Researcher: What makes this site hard to bind? The target is a restriction endonuclease from Planctomycetia, and the binder is a nanobody.

Modeller: The site mixes two kinds of chemistry. Greasy phenylalanine and valine side chains want to be covered, while arginine, lysine and one glutamate around them want charged or polar partners. The structures are computer predictions, and every verdict on binding here comes from scoring those interfaces, not from a measurement.

Target sequence: MGGMIPSMPQTPFWHLAPTDGRQKKPFQQEIFLLETYVAGLFFAENLQDVEVFLVPGFRLELLREPQNEYDEQAIQIFVSPKGRPKQRIGYVPRAKNEILSRLMDAGKFLYGIIQEKHPHTDGQFDLTIRIFMED

Starting nanobody: QVKLEESGGGLVQAGGSLRLSCAASGSISSILTMGWFRQAPGKEREFVADIVIVVDSPYYADSVKGRFTIYRDNYKNTVYLQMNSLKPEDTAVYYCNAESKIRNEEYWGQGTQVTVSS

A model of the two together, with the target as the first chain:
Amino acid sequence: MGGMIPSMPQTPFWHLAPTDGRQKKPFQQEIFLLETYVAGLFFAENLQDVEVFLVPGFRLELLREPQNEYDEQAIQIFVSPKGRPKQRIGYVPRAKNEILSRLMDAGKFLYGIIQEKHPHTDGQFDLTIRIFMED
Amino acid sequence: QVKLEESGGGLVQAGGSLRLSCAASGSISSILTMGWFRQAPGKEREFVADIVIVVDSPYYADSVKGRFTIYRDNYKNTVYLQMNSLKPEDTAVYYCNAESKIRNEEYWGQGTQVTVSS
Repeated sequence: MGGMIPSMPQTPFWHLAPTDGRQKKPFQQEIFLLETYVAGLFFAENLQDVEVFLVPGFRLELLREPQNEYDEQAIQIFVSPKGRPKQRIGYVPRAKNEILSRLMDAGKFLYGIIQEKHPHTDGQFDLTIRIFMED
Repeated sequence: QVKLEESGGGLVQAGGSLRLSCAASGSISSILTMGWFRQAPGKEREFVADIVIVVDSPYYADSVKGRFTIYRDNYKNTVYLQMNSLKPEDTAVYYCNAESKIRNEEYWGQGTQVTVSS
């Protein structure tokens, strides 16, 4: 499933060289790995602070938690809006994290993209996300 | 292809005020937030304030709360940063930033200098 075609914008460090544009990898590929729900979303604290960002297409950060006492393969899911504190919204479900955690531990970069938000009858919601590996 | 253009920077004495403007053009329908970062010489770029466009919800760095106000013009795809009670520590290049709801894609302006003299 296609990734972003590179454009030539700038960041501050490479932005310090504005005439030639950006140091961007124009042919970087994204590899779809799996689709999953976000585990533990119901128990996420202060979810209201980041709920506005929980929209289809928004990118989520994945971070290993090898010290997790219940699951050494745990993978945390964060919403990381620019300039605001990132906030954990849940985890990759234990049933789906073995291969993903091994890829991350081998140095592969993984991230999530929100696919769909599903309302509950109790006023809460579920999130479905797609997980990609950046090559 | 969102283009951001800042204006309103300049030189001001401590305790004074300036208003920055950032006008967005191009494919603006996907913009989720607009706001400002700043970078003083020798320091990392830091967040100042942003506003969530759809719900008109501002958010501020602690260092500027109560002194700066971010707001937008509903008719002009433009966001303003009213900066009051300016301090020498506010001296920096101020960059407009927009974040898209699609994959958090970012857009940046070219920056406008704000200099606060003692």

Researcher: How does the starting nanobody sit there?

Modeller: Counting residues straight along each chain, the binder's Leu32 and Thr33 in CDR1 and Val52 in CDR2 cover the target's Phe53. Its Asp50 and Tyr59, also CDR2, meet the target's Arg84. CDR3 does the most: Glu99, Lys101, Arg103, Asn104 and Glu106 reach a stretch from the target's Glu30 and Phe58 to its Lys82.

Researcher: Start in CDR2, with Asp50Gln. Is binding predicted to be increased, decreased or unchanged?

Modeller: Decreased, by prediction, so the start remains the running best. Asp50 forms a salt bridge with the target's Arg84. With Gln50 the model finds no reliable placement for the residue. Glutamine is polar but uncharged, so the likely cost is that ion pair.

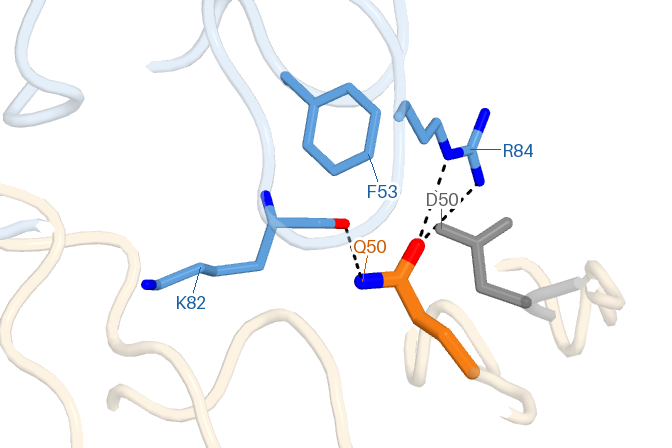
Asp50Gln beside the target's Phe53, Lys82 and Arg84, with the old side chain gray, the new one orange and the target blue. The close-ups each come from a single predicted structure, whose polar contacts are dashed; the text follows the consensus of the predictions, so the two can differ.

Researcher: Next, Ser57Glu, further along CDR2. Enhancing, neutral or detrimental to affinity?

Modeller: Neutral, as modelled, and the running best stays. Ser57 only grazes the target's Arg84, and so does Glu57. The binder's Val55 picks up packing on the target's Val52, with no predicted benefit. A negative charge near an arginine probably adds little unless the two really engage.

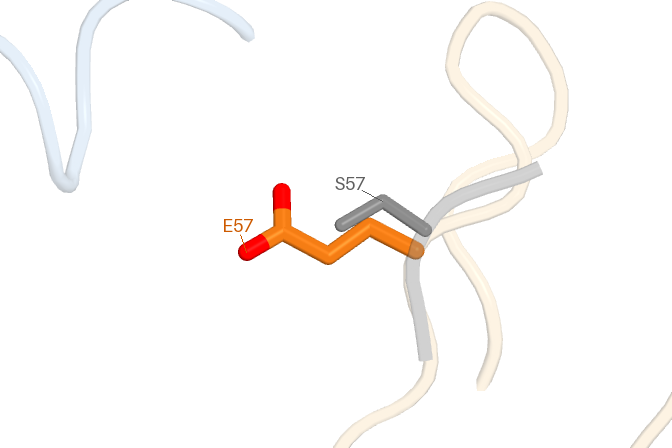
Ser57Glu in CDR2, with no target residue close enough to be drawn.

Researcher: Now a double swap on the starting design: Tyr59Phe in CDR2 with Arg103Met in CDR3. Is an increase in affinity expected?

Modeller: No; a large decrease is expected, and the running best is unchanged. Tyr59 packs on the target's Arg84 and Pro85. Arg103 has a salt bridge with Glu30, a hydrogen bond to Tyr111, packing on Ile113 and a backbone-to-backbone hydrogen bond with Gly57. Neither new residue is placed with confidence. Methionine cannot pair with Glu30, which may matter, but the swaps came together and the loss cannot be divided between them.

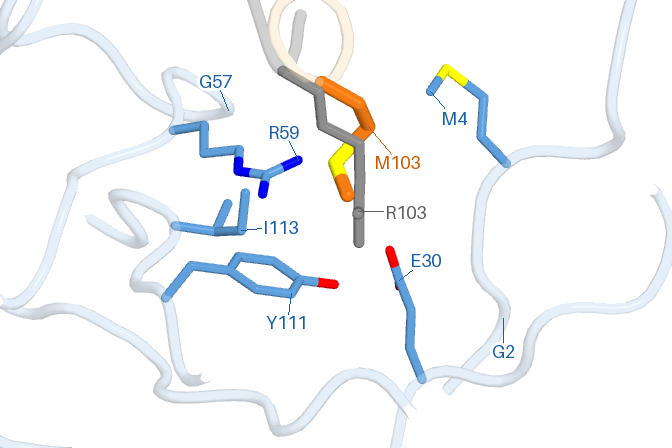
Arg103Met laid onto the earlier design's pose, near the target's Glu30, Gly57, Arg59, Tyr111 and Ile113.

Researcher: Back to CDR2, with Val55Thr alone. Increased, decreased or unchanged?

Modeller: Increased, the model predicts, and Thr55 joins the running best. The contacts don't say why: Val55 lightly touches the target's Val52, and Thr55 has no lasting contact at all.

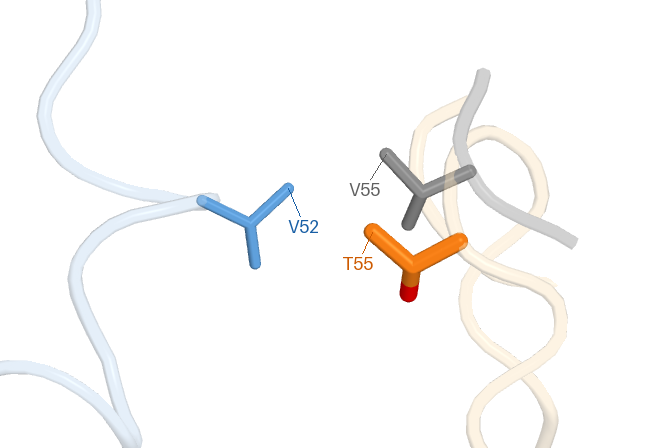
Val55Thr beside the target's Val52.

Researcher: On that background, Ile53Trp puts a big aromatic into CDR2. Enhancing, neutral or detrimental?

Modeller: Neutral, by prediction; the running best keeps Ile53. Neither side chain holds a steady contact with the target. Size and aromaticity probably count for little where there is nothing to cover.

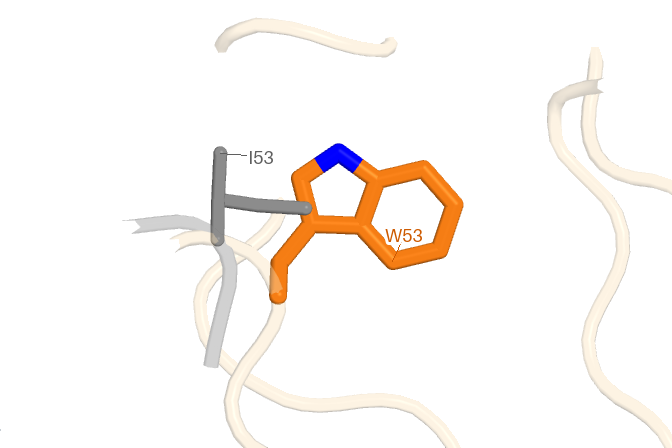
Ile53Trp in CDR2, with no target residue close enough to be drawn.

Researcher: And Asp56Gly, which removes a charged side chain from the same loop? Would affinity be expected to rise?

Modeller: No; no change is expected, and Asp56 stays in the running best. Asp56 has no steady partner on the target, and neither does Gly56. Its charge seems to do no work at this interface, unlike that of Asp50.

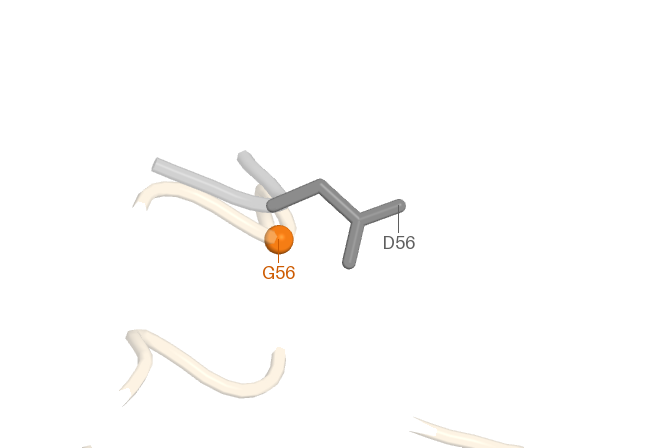
Asp56Gly in CDR2, with no target residue close enough to be drawn.

Researcher: Over to the end of CDR3. Glu106Asp keeps the charge and shortens the side chain. Increased, decreased or unchanged?

Modeller: Unchanged, as predicted, so the running best still has Glu106. Glutamate packs on the target's Lys82 and forms a salt bridge with it, and aspartate does both too. Nearby, the binder's Asn104 loses its packing on Arg59, without a visible penalty. The negative charge appears to matter more than the length.

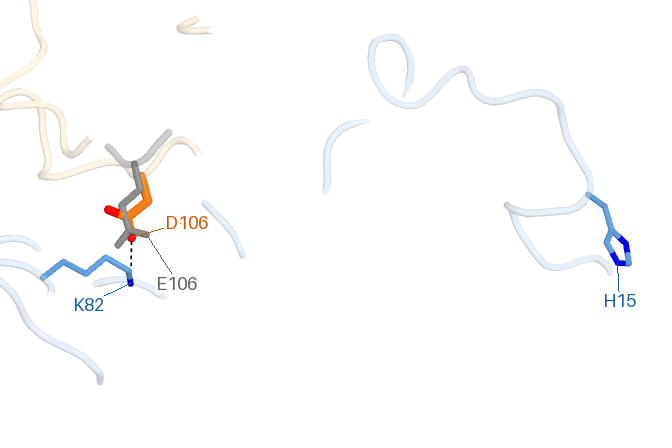
Glu106Asp beside the target's His15 and Lys82.

Researcher: Another pair: Val54Ala in CDR2 with Ser100Gly in CDR3. Enhancing, neutral or detrimental?

Modeller: Enhancing, by prediction, and both swaps enter the running best. Residue 54 has no steady contact before or after, and residue 100 just brushes the target's Phe58 either way. The one recorded gain is next door, where the binder's Glu99 now packs on Pro81. Trimming two side chains may let the loops settle better, but nothing separates the two contributions.

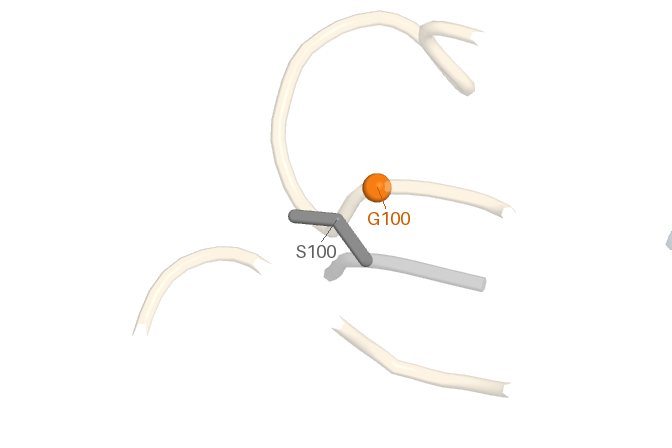
Ser100Gly in CDR3, with no target residue close enough to be drawn.

Researcher: Return to residue 106, this time with the charge reversed: Glu106Lys. Is an increase expected?

Modeller: No; a decrease is expected, and Glu106 stays. Lys106 still packs on the target's Lys82, but the salt bridge is gone. Two positive charges side by side should repel, which fits with aspartate being tolerated here.

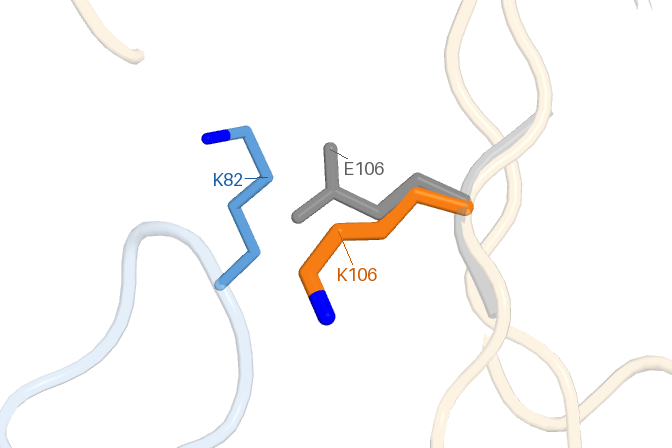
Glu106Lys beside the target's Lys82, with the old binder laid onto the new pose.

Researcher: What about Asn104Leu, polar to greasy in the middle of CDR3's contacts? Increased, decreased or unchanged?

Modeller: Decreased, and by a wide margin in the predictions; the running best keeps Asn104. Asn104 packs on the target's Phe58 and Arg59, and its side chain hydrogen-bonds to the backbone of Arg59. Leu104 merely skims Arg59 and Glu134, the whole pose moves, and the binder's Glu99 loses its packing on Pro81 and Lys82. Leucine's side chain cannot make a hydrogen bond, which is a likely part of the trouble.

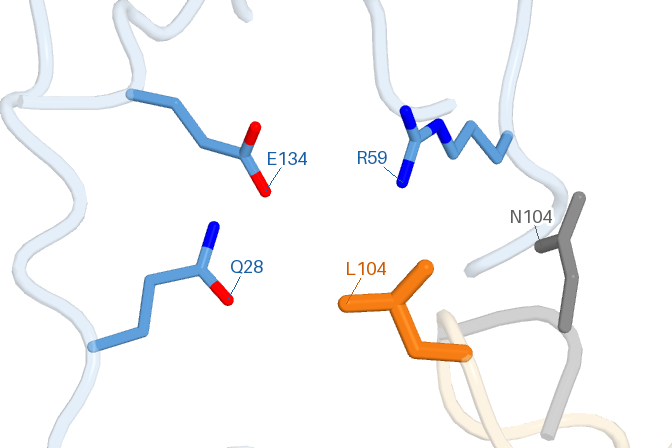
Asn104Leu near the target's Gln28, Arg59 and Glu134, with the old binder laid onto the new pose.

Researcher: Then two CDR3 swaps at once: Gly100Phe and Arg103Lys, the second keeping the positive charge. Enhancing, neutral or detrimental?

Modeller: Strongly detrimental, as modelled, so neither is kept. Gly100 had brushed Phe58, while Phe100 finds no steady contact. Arg103 held Glu30, Gly57 and Ile113, and Lys103 holds none of them. The pose shifts, and Asn104 loses both its packing on Phe58 and its hydrogen bond to Arg59's backbone. A bulky phenylalanine in place of glycine could be enough to displace the loop, so this doesn't show how lysine would do alone.

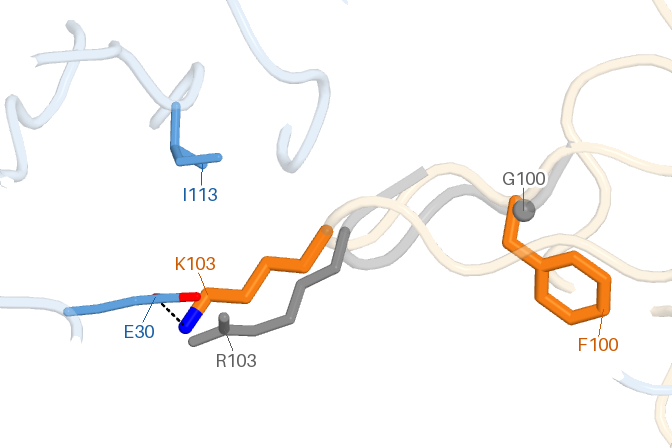
Arg103Lys and Gly100Phe near the target's Glu30 and Ile113, with the old binder laid onto the new pose.

Researcher: Glu99Leu trades a charge for a greasy side chain in CDR3. Would affinity be expected to increase?

Modeller: Yes, an increase is expected, and Leu99 enters the running best. Glu99 packs on the target's Phe58, Pro81 and Lys82, and its side chain hydrogen-bonds to Lys82's backbone. Leu99 gives up that hydrogen bond and packs on Phe53 and Phe58 instead. A greasy side chain probably suits the two phenylalanines better than a charged one.

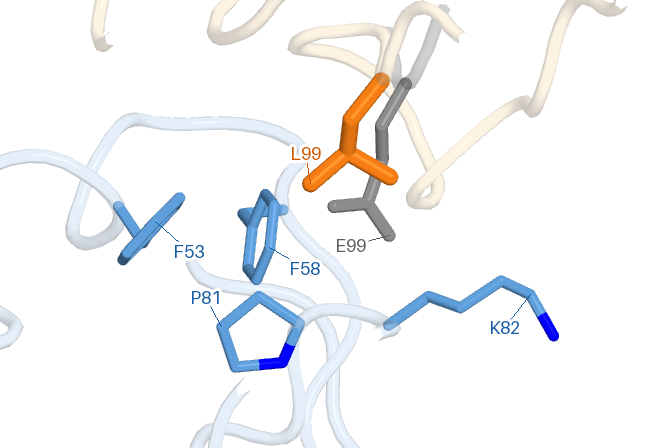
Glu99Leu beside the target's Phe53, Phe58, Pro81 and Lys82.

Researcher: With Leu99 in place, does an aromatic help two residues along? The swap is Lys101Tyr. Increased, decreased or unchanged?

Modeller: Decreased, the model predicts, and Lys101 stays. Lys101 lightly touches the target from Val55 to Phe58. Tyr101 packs firmly on Val55, yet the pose shifts: Leu99 loses both phenylalanines and Ile102 loses Gly57. The larger ring may be gaining its own contact at its neighbours' expense.

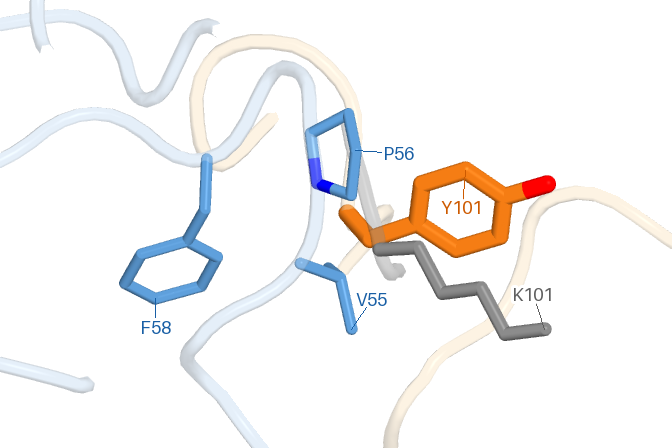
Lys101Tyr beside the target's Val55, Pro56 and Phe58.

Researcher: In CDR2 again, Val52Thr, where the binder's residue 52 meets the target's own Val52. Enhancing, neutral or detrimental?

Modeller: Enhancing, by prediction, so Thr52 joins the running best. Valine packs on the target's Val52, and threonine does the same. The contacts therefore leave the gain unexplained; the two side chains are similar in size, and threonine is more polar.

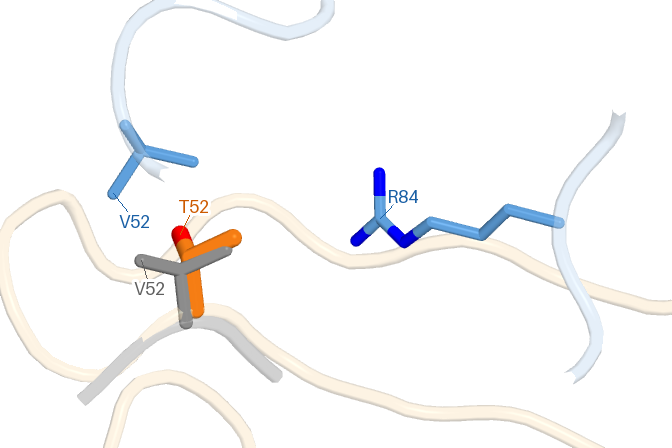
Val52Thr beside the target's Val52 and Arg84.

Researcher: Glu106Asp once more, now on this changed background. Is an increase expected this time?

Modeller: No; no change is expected, and Glu106 remains. Both acids pack on the target's Lys82 and keep the salt bridge, just as on the earlier background. Either length seems to serve.

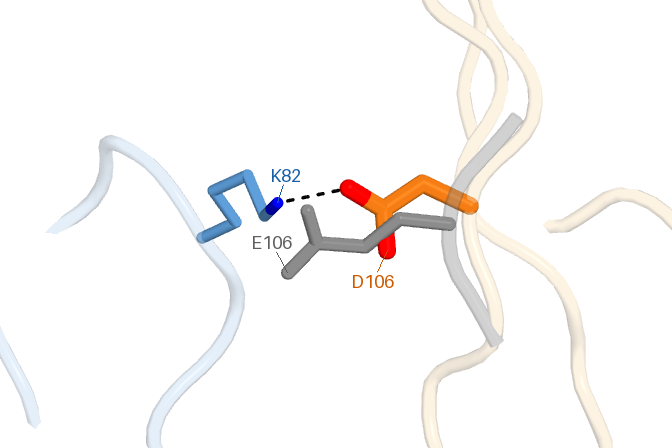
Glu106Asp on the later background, beside the target's Lys82.

Researcher: So which design comes out on top overall?

Modeller: The one carrying Val52Thr, Val54Ala, Val55Thr, Glu99Leu and Ser100Gly. It is predicted to bind far better than the start, with a confidently modelled interface.

Final nanobody: QVKLEESGGGLVQAGGSLRLSCAASGSISSILTMGWFRQAPGKEREFVADITIATDSPYYADSVKGRFTIYRDNYKNTVYLQMNSLKPEDTAVYYCNALGKIRNEEYWGQGTQVTVSS

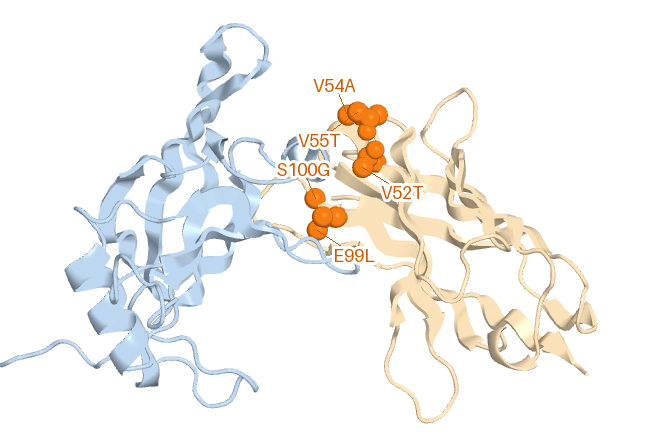
The whole final complex, target pale blue and binder pale orange, with the side chains that differ from the start as orange spheres.

Researcher: What does this target want from a binder, then?

Modeller: The predictions favor matching each patch with its own chemistry. At 50 and 106, keep a negative charge facing the target's Arg84 and Lys82: neutral glutamine at 50 and lysine at 106 both score worse, while aspartate and glutamate are interchangeable at 106. At 99, a greasy leucine over Phe53 and Phe58 is favored over glutamate. At 104, keep asparagine, which both packs and hydrogen-bonds; leucine is strongly disfavored.

Researcher: And where is the advice less certain?

Modeller: Arginine at 103 looks valuable for its contacts with Glu30, Gly57 and Ile113, but both replacements came with a second swap, so its own weight is unproven. The same doubt covers Tyr59. Small residues at 54 and 100 are favored as a pair, and threonine at 52 and 55 is favored without a clear contact to explain it. Positions 53, 56 and 57 tolerated the swaps tried, so they offer little leverage. The main thing to avoid is disturbing CDR3: tyrosine at 101 made a new contact of its own, and the predicted interface still got worse.